Designing a nanobody against a Rhizobium DUF6894 protein

The target is a DUF6894 domain-containing protein from Rhizobium, possibly just one domain of it.

Target sequence: MPRFYFNVVSDTGTVVDPDGSELATIEDARREAVQDARALMSQAILSGKDISARKIYICDEQGSLLLIVPFADTIRSAD

Starting nanobody: QVQLVESGGGLVRPGGSLRLSCAASGSISSFDEMGWYRQAPGKQRELVARISSGGGTNYADSVKGRFTISRDNAKNAVYLQMNSLKPEDTAVYYCNAVEASIDSEPYWGQGTQVTVSS

Backbone model:
Amino acid sequence: MPRFYFNVVSDTGTVVDPDGSELATIEDARREAVQDARALMSQAILSGKDISARKIYICDEQGSLLLIVPFADTIRSAD
Amino acid sequence: QVQLVESGGGLVRPGGSLRLSCAASGSISSFDEMGWYRQAPGKQRELVARISSGGGTNYADSVKGRFTISRDNAKNAVYLQMNSLKPEDTAVYYCNAVEASIDSEPYWGQGTQVTVSS
Repeated sequence: MPRFYFNVVSDTGTVVDPDGSELATIEDARREAVQDARALMSQAILSGKDISARKIYICDEQGSLLLIVPFADTIRSAD
Repeated sequence: QVQLVESGGGLVRPGGSLRLSCAASGSISSFDEMGWYRQAPGKQRELVARISSGGGTNYADSVKGRFTISRDNAKNAVYLQMNSLKPEDTAVYYCNAVEASIDSEPYWGQGTQVTVSS
């Protein structure tokens, strides 16, 4: 299975994913990134912090950047 | 909807230089990352250089010190200055752009051939 790397990028730097995850497709990787972003925002909100400006960069084993998932794109404004 | 068009490829002798250009049909300000990839016959496409909207750069080990990527948002263009070219740099070079959007896919150019041969 392909291996995808999920690096969290912010204004102050990048938290690198050193191990990656084996997933069948880029769509699976996108779903994992959505879940990761929401989990991180949830924890940040509990601490009174808004981290929705962060992004996840999904890369392959060759370092190719396949997709950028902004945290803000994983949630919707309340109706 | 944005189209990327590469130019500047060609035949060059070992030790020579080329400058690749990637012109976008629209604004590149929305692309968080732009870069160059290359693919030699029978090989996987590989990263050469990537530049962020903030100016940060990332290079493949095989090209560090020889290649320089730059980005000009006003001209909607990305450049790759290639110096000290070697036969192993022979490949089709592709421009690439990635938006910060959960719903978009990477944009790719059609490629430009670089051949390093005596």

The site centres on a largely hydrophobic target strand, Leu66 to Pro70, together with the loop leading into it, nearby Lys55 and Tyr57, and flanking helices. The nanobody meets it with its three binding loops, CDR1 to CDR3, and part of its framework. Numbering runs sequentially along each chain rather than following an antibody scheme. Every structure and outcome here comes from computation, not measurement.

Each trial alters the current lead, the best design so far, which at first is the starting nanobody.

1. Q: Binder Glu99, in CDR3, only grazes target Ile68. Is the Glu99 to Asp variant predicted to bind worse? A: Yes, far worse. No reliable binding arrangement emerges. The charge is unchanged and there is little contact to lose, so the longer side chain may matter to the shape of the loop.

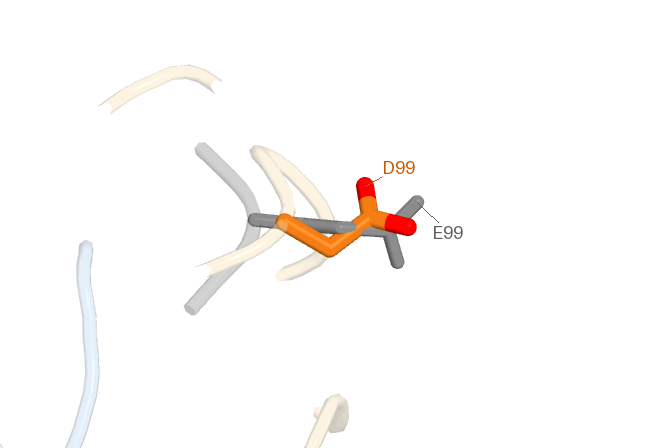
Glu99 to Asp, with the old side chain gray and the new one orange; target residues, blue in close-ups, are too distant to appear here. These views use one predicted model apiece and draw its polar contacts as dashes; the discussion ignores those that don't recur across predictions.

2. Q: Binder Ser101, in CDR3, forms a backbone-to-backbone hydrogen bond with target Ile68. What's the predicted binding outcome of Ser101 to Gln? A: A reduction. The variant cannot be placed on the target with confidence. A larger side chain may be hard to accommodate where the two backbones come so close.

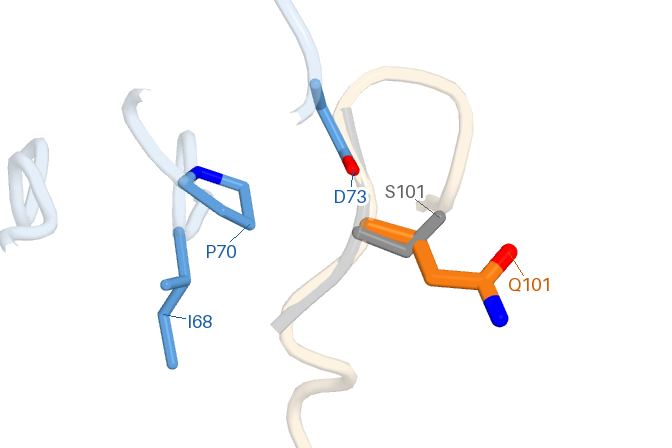
Ser101 to Gln, beside target Ile68, Pro70 and Asp73.

3. Q: Binder Val98, in CDR3, rests against target Leu65, Leu67 and Ile68. True or false: Val98 to Pro strengthens predicted binding. A: False; it gets far weaker, and the modelled complex is uncertain. Proline restricts the backbone and lacks an amide hydrogen, which probably distorts the segment facing this hydrophobic patch.

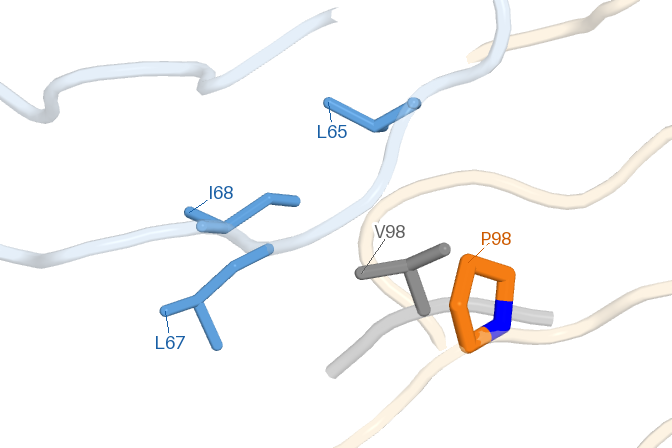
Val98 to Pro, overlaid on the earlier design's pose, with target Leu65, Leu67 and Ile68.

4. Q: Were the binder to carry Val98 to Met at that same hydrophobic patch, how would it fare against the current lead? A: Likely on par, so valine stays. Methionine touches the same target residues, although binder Ser101 loses its bond to target Ile68 and binder Pro106 leaves target Leu66. The patch seems to tolerate a flexible nonpolar chain without rewarding it.

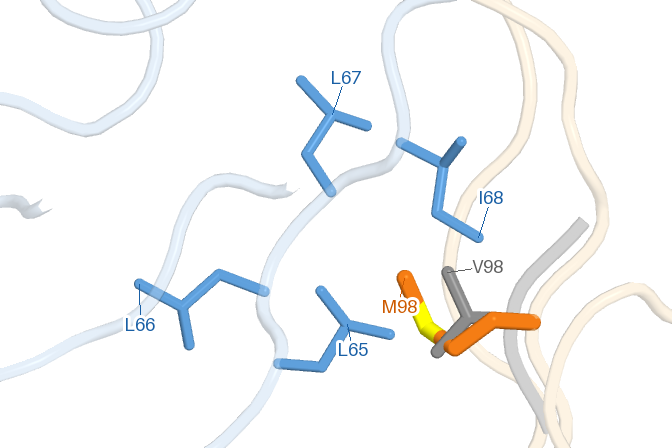
Val98 to Met, against target Leu65 through Ile68.

5. Q: In CDR3, binder Glu99 skims target Ile68 and binder Ala100 leans on target Lys55. Is a variant with Glu99 to Thr and Ala100 to Val expected to bind worse? A: Yes, far worse. It finds no dependable fit. Adjacent side chains that branch near the backbone may strain the loop, but neither replacement can be blamed individually.

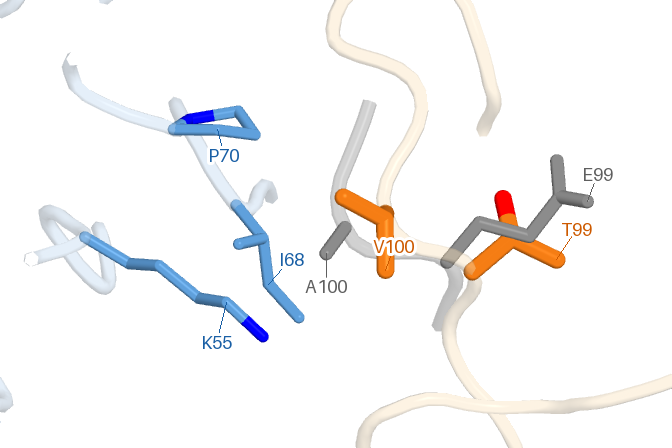
Glu99 to Thr and Ala100 to Val, near target Lys55, Ile68 and Pro70.

6. Q: Binder Ile102, in CDR3, contacts target Arg30, Val69 and Asp73, and its backbone hydrogen-bonds to that aspartate. What's the computed binding outcome of Ile102 to Glu? A: A large reduction, with no trustworthy placement. Although the arginine offers a positive charge, a carboxylate probably fares badly beside a nonpolar valine and another acid.

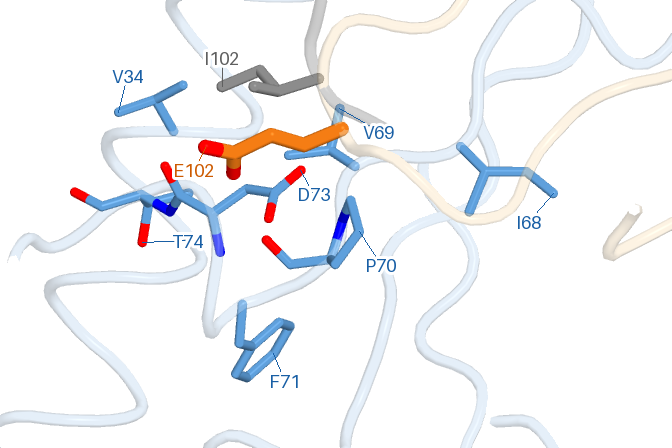
Ile102 to Glu, overlaid on the earlier design's pose, with target residues including Val34, Val69, Asp73 and Thr74.

7. Q: Binder Ile102 still lies against target Arg30, Val69 and Asp73. True or false: Ile102 to Met strengthens predicted binding. A: True, it improves, and this becomes the current lead. Methionine nestles among target Val34, Val69, Asp73 and Thr74, with backbone hydrogen bonds to target Arg30 and Asp73. It also takes over from binder Ser101 in pairing with the backbone of target Ile68. Its unbranched, uncharged chain plausibly reaches further between the strand and helices.

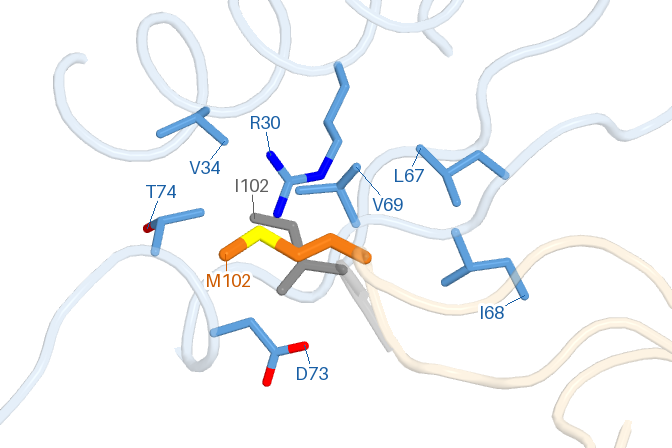
Ile102 to Met, among target Arg30, Val34, Ile68, Val69, Asp73 and Thr74.

8. Q: Binder Asp103, in CDR3, forms a salt bridge with target Arg30. Were the binder to carry Asp103 to Tyr, how would it fare? A: Likely on par with the current lead, which is retained. Tyrosine makes no consistent target contact, suggesting that the bridge contributes little, as is common for ion pairs exposed to water.

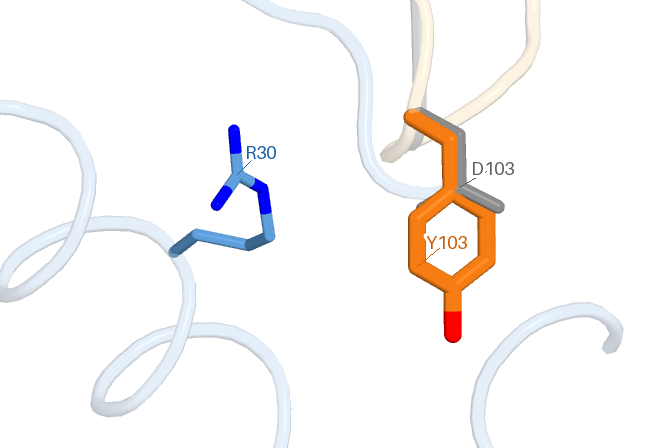
Asp103 to Tyr, beside target Arg30.

9. Q: Binder Glu99 has only a glancing contact with target Ile68. Is the Glu99 to Asn variant predicted to bind worse? A: Yes, worse. Asparagine brushes the same residue, so contacts do not explain the loss. Like aspartate, it is shorter than glutamate, again hinting that length matters within the loop.

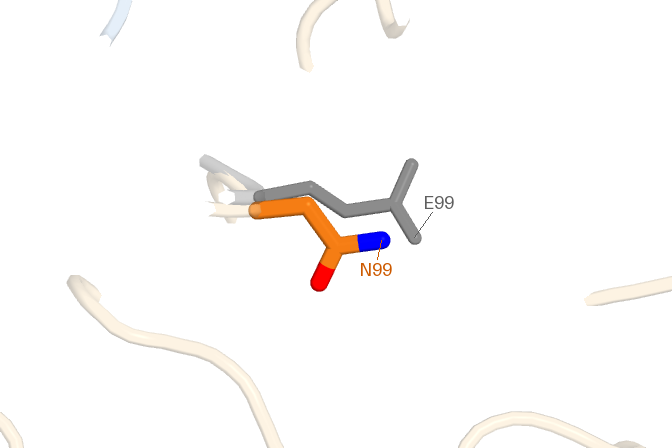
Glu99 to Asn, with no target residue near enough to draw.

10. Q: Binder Glu99 grazes target Ile68, while binder Asp103 pairs with target Arg30. What's the predicted binding outcome of Glu99 to Asp plus Asp103 to Lys? A: A large reduction, with no convincing complex. Lysine could repel the arginine, but Asp99 alone is very damaging in trial 1, so lysine's share is unknown.

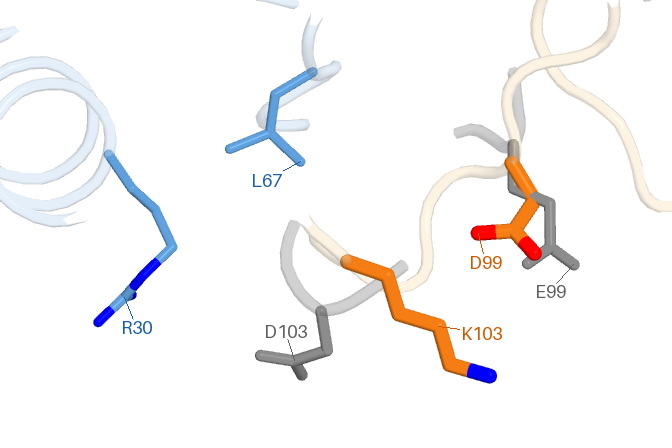
Glu99 to Asp and Asp103 to Lys, with target Arg30 and Leu67.

11. Q: Binder Asp32, in CDR1, touches target Lys55 and Ile68, forming a salt bridge with the lysine and a hydrogen bond to target Tyr57. True or false: Asp32 to Glu strengthens modelled binding. A: True, it improves, and Glu32 joins Met102 in the current lead. Glutamate still lies against target Lys55 and Ile68 but makes neither polar interaction. The contacts do not account for the gain; perhaps the longer chain sits more comfortably.

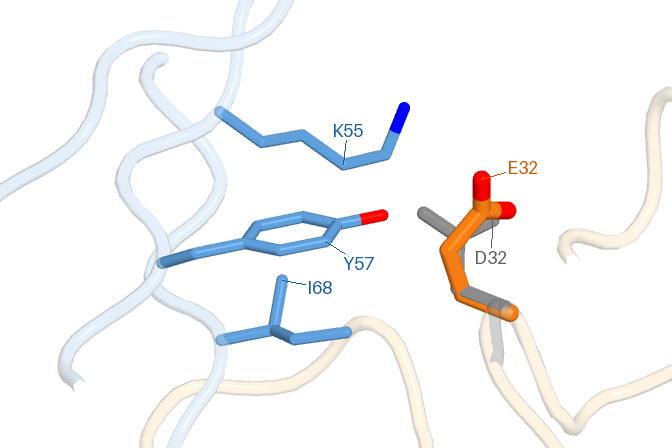
Asp32 to Glu, with target Lys55, Tyr57 and Ile68.

12. Q: Binder Glu99 still skims target Ile68, and binder Ala100 meets target Lys55. Were this newer lead to carry Glu99 to Thr and Ala100 to Val, how would it fare? A: Likely far worse. Threonine remains marginal and valine adds contact with target Pro70, but binder Met102 loses its backbone hydrogen bond to target Asp73. Together the replacements may nudge the loop out of position.

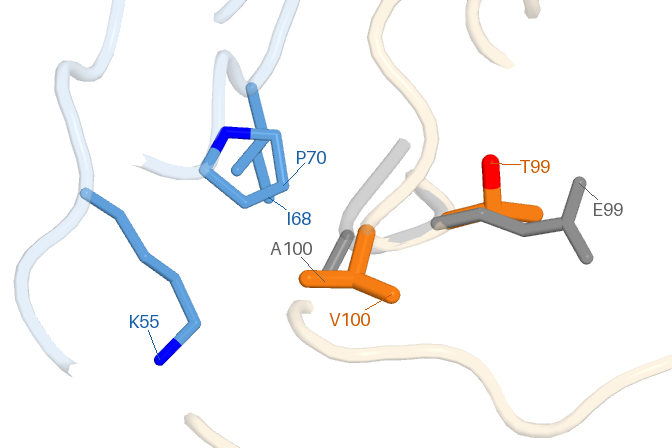
Glu99 to Thr and Ala100 to Val, beside target Lys55, Ile68 and Pro70.

13. Q: Binder Ser101 now only brushes target Leu67, Ile68, Pro70 and Asp73. Is the Ser101 to Thr variant expected to bind worse? A: Yes, worse. Threonine keeps those faint contacts, but the backbone bond from binder Met102 to target Asp73 disappears. Taken with the glutamine result, this suggests the position prefers a small residue.

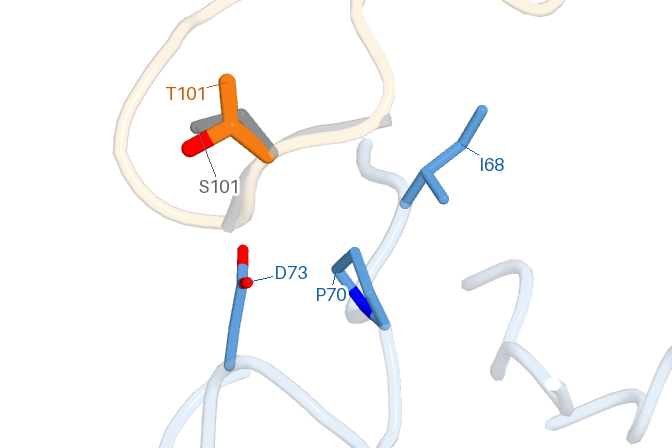
Ser101 to Thr, near target Ile68, Pro70 and Asp73.

14. Q: Binder Glu32 rests on target Lys55 and Ile68, and binder Val98 on target Leu65 and Ile68. What's the predicted binding outcome of Glu32 to Asp with Val98 to Ile? A: A large reduction. Aspartate regains the salt bridge with target Lys55, isoleucine keeps valine's partners, and binder Glu33 gains contact with target Ile68, none of which explains the drop. Undoing trial 11 probably costs something, and isoleucine's branched bulk may add to it.

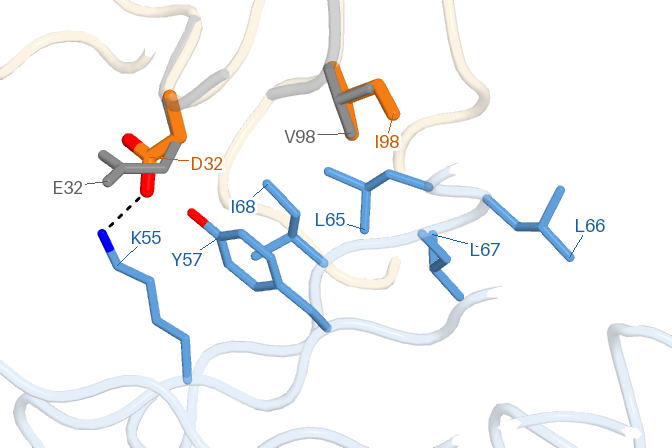
Glu32 to Asp and Val98 to Ile, with target Lys55, Tyr57 and Leu65 through Ile68.

15. Q: In CDR3, binder Glu105 has no lasting target contact, and binder Pro106 sits against target Leu66. True or false: Glu105 to Tyr with Pro106 to Ala strengthens predicted binding. A: True, it improves, and both enter the current lead. Tyrosine lies against target Ile26 and Leu67 and hydrogen-bonds to target Glu27 and Arg30. Alanine, which has the amide hydrogen proline lacks, still touches target Leu66 and now pairs with its backbone. Binder Val98 and Trp108 gain contacts with target Leu67 and Ser64 respectively, while binder Arg50 eases off target Leu65. Wider coverage and better backbone pairing may both help, but their contributions cannot be separated.

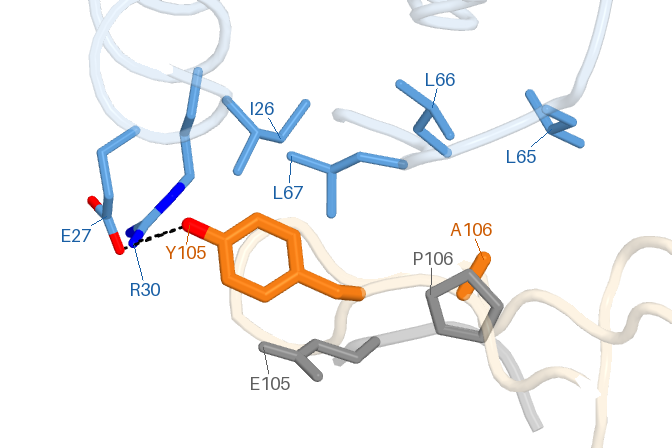
Glu105 to Tyr and Pro106 to Ala, with target Ile26, Glu27, Arg30, Leu66 and Leu67.

16. Q: Binder Ala106 touches target Leu66 and pairs with its backbone. Were the binder to carry Ala106 to Phe, how would it fare? A: Likely far worse than the current lead. Phenylalanine contacts the leucine but loses the hydrogen bond, and binder Trp108 parts from target Ser64. The bulky ring probably holds the backbones apart.

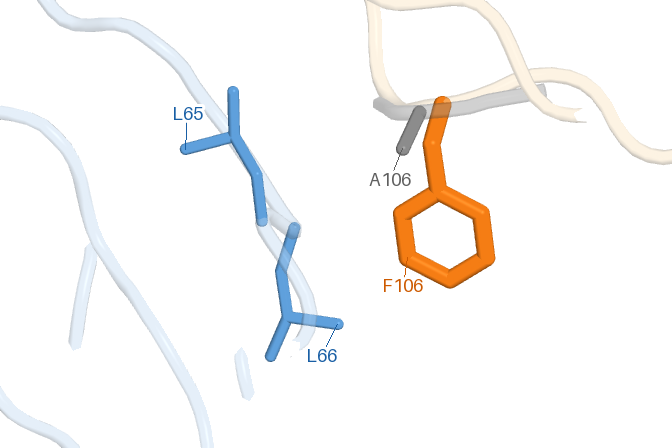
Ala106 to Phe, beside target Leu65 and Leu66.

17. Q: Binder Asp103 retains its salt bridge to target Arg30, now with binder Tyr105 nearby. Is the Asp103 to Tyr variant predicted to bind worse? A: No, about equally, and aspartate stays. The new tyrosine just grazes target Asp73, while binder Met102 regains a backbone bond to target Arg30 and contact with target Val34. Again the bridge appears dispensable.

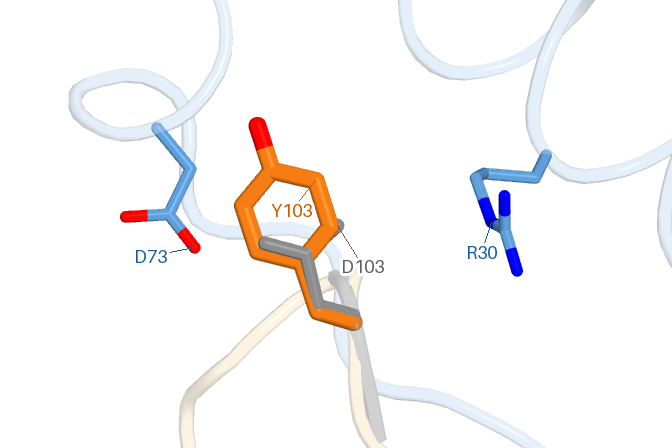
Asp103 to Tyr, with target Arg30 and Asp73.

18. Q: Binder Arg50, in CDR2, lightly touches target Gly63 and Leu65, while binder Asn96, in CDR3, hydrogen-bonds to that leucine's backbone. What's the computed binding outcome of Arg50 to Lys with Asn96 to Gln? A: A large reduction, with no well-defined placement. Glutamine may overshoot the hydrogen bond, or lysine may fail to fill arginine's role; this trial cannot distinguish them.

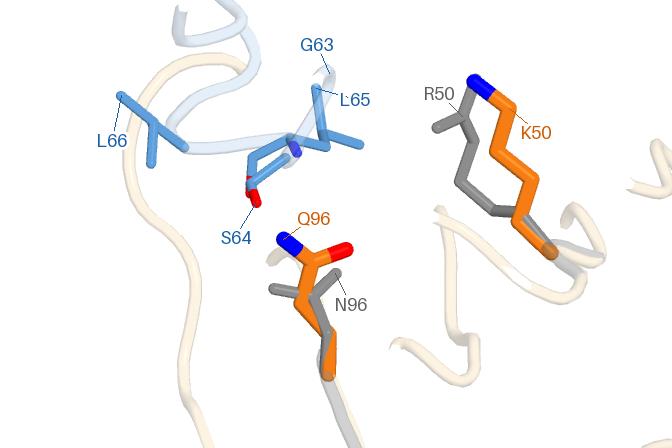
Arg50 to Lys and Asn96 to Gln, overlaid on the earlier design's pose, with target Gly63 through Leu66.

19. Q: Binder Arg50 makes only faint contact with target Gly63 and Leu65. True or false: Arg50 to Pro strengthens predicted binding. A: False; it gets far weaker. The binder shifts, leaving proline just within reach of target Val9 and Tyr57. Binder Glu33 trades its packing against target Tyr57 and Leu65 for a salt bridge with target Lys55, binder Glu32 leaves target Ile68, and binder Gln44 bonds to the backbone of target Glu61. Proline may deform the structure supporting the binding face.

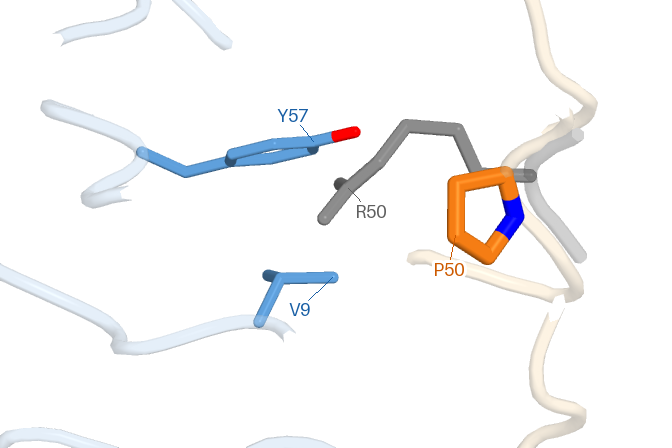
Arg50 to Pro, with the old binder overlaid on the new pose, near target Val9 and Tyr57.

The best design overall comes from trial 15 and carries Asp32 to Glu, Ile102 to Met, Glu105 to Tyr and Pro106 to Ala. It is predicted to bind far better than the starting nanobody, with a confidently modelled interface.

Final sequence: QVQLVESGGGLVRPGGSLRLSCAASGSISSFEEMGWYRQAPGKQRELVARISSGGGTNYADSVKGRFTISRDNAKNAVYLQMNSLKPEDTAVYYCNAVEASMDSYAYWGQGTQVTVSS

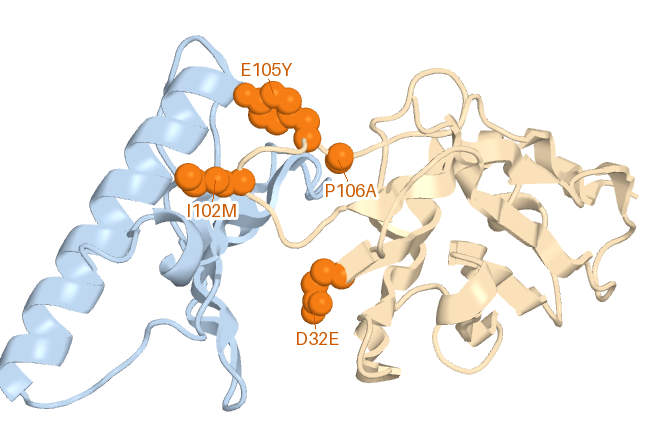
The final complex, with the target pale blue, the binder pale orange and side chains that differ from the start as orange spheres.

What does this target want? The predictions favor a CDR3 that pairs with its strand, backbone to backbone, through binder Met102 at target Ile68 and binder Ala106 at target Leu66. They favor a long, flexible nonpolar side chain at 102 and valine or methionine at 98. They also favor small alanine at 106 together with tyrosine at 105, whose ring and hydroxyl suit the mixed surface around target Ile26, Glu27 and Arg30.

Around that core, glutamate is preferred to aspartate at binder position 32. In the model, binder Glu33 bonds to target Tyr57, binder Tyr37 and Asn96 hold the backbone of target Leu65, and binder Arg45 pairs with target Asp60, though none of these is tested alone. Binder position 103 accepts either aspartate or tyrosine.

The predictions argue against proline at binder positions 50 and 98, an acid at 102, a bulky ring at 106, and enlarging Ser101. They also favor keeping Glu99: it scarcely meets the target, yet every variant that shortens it fares worse.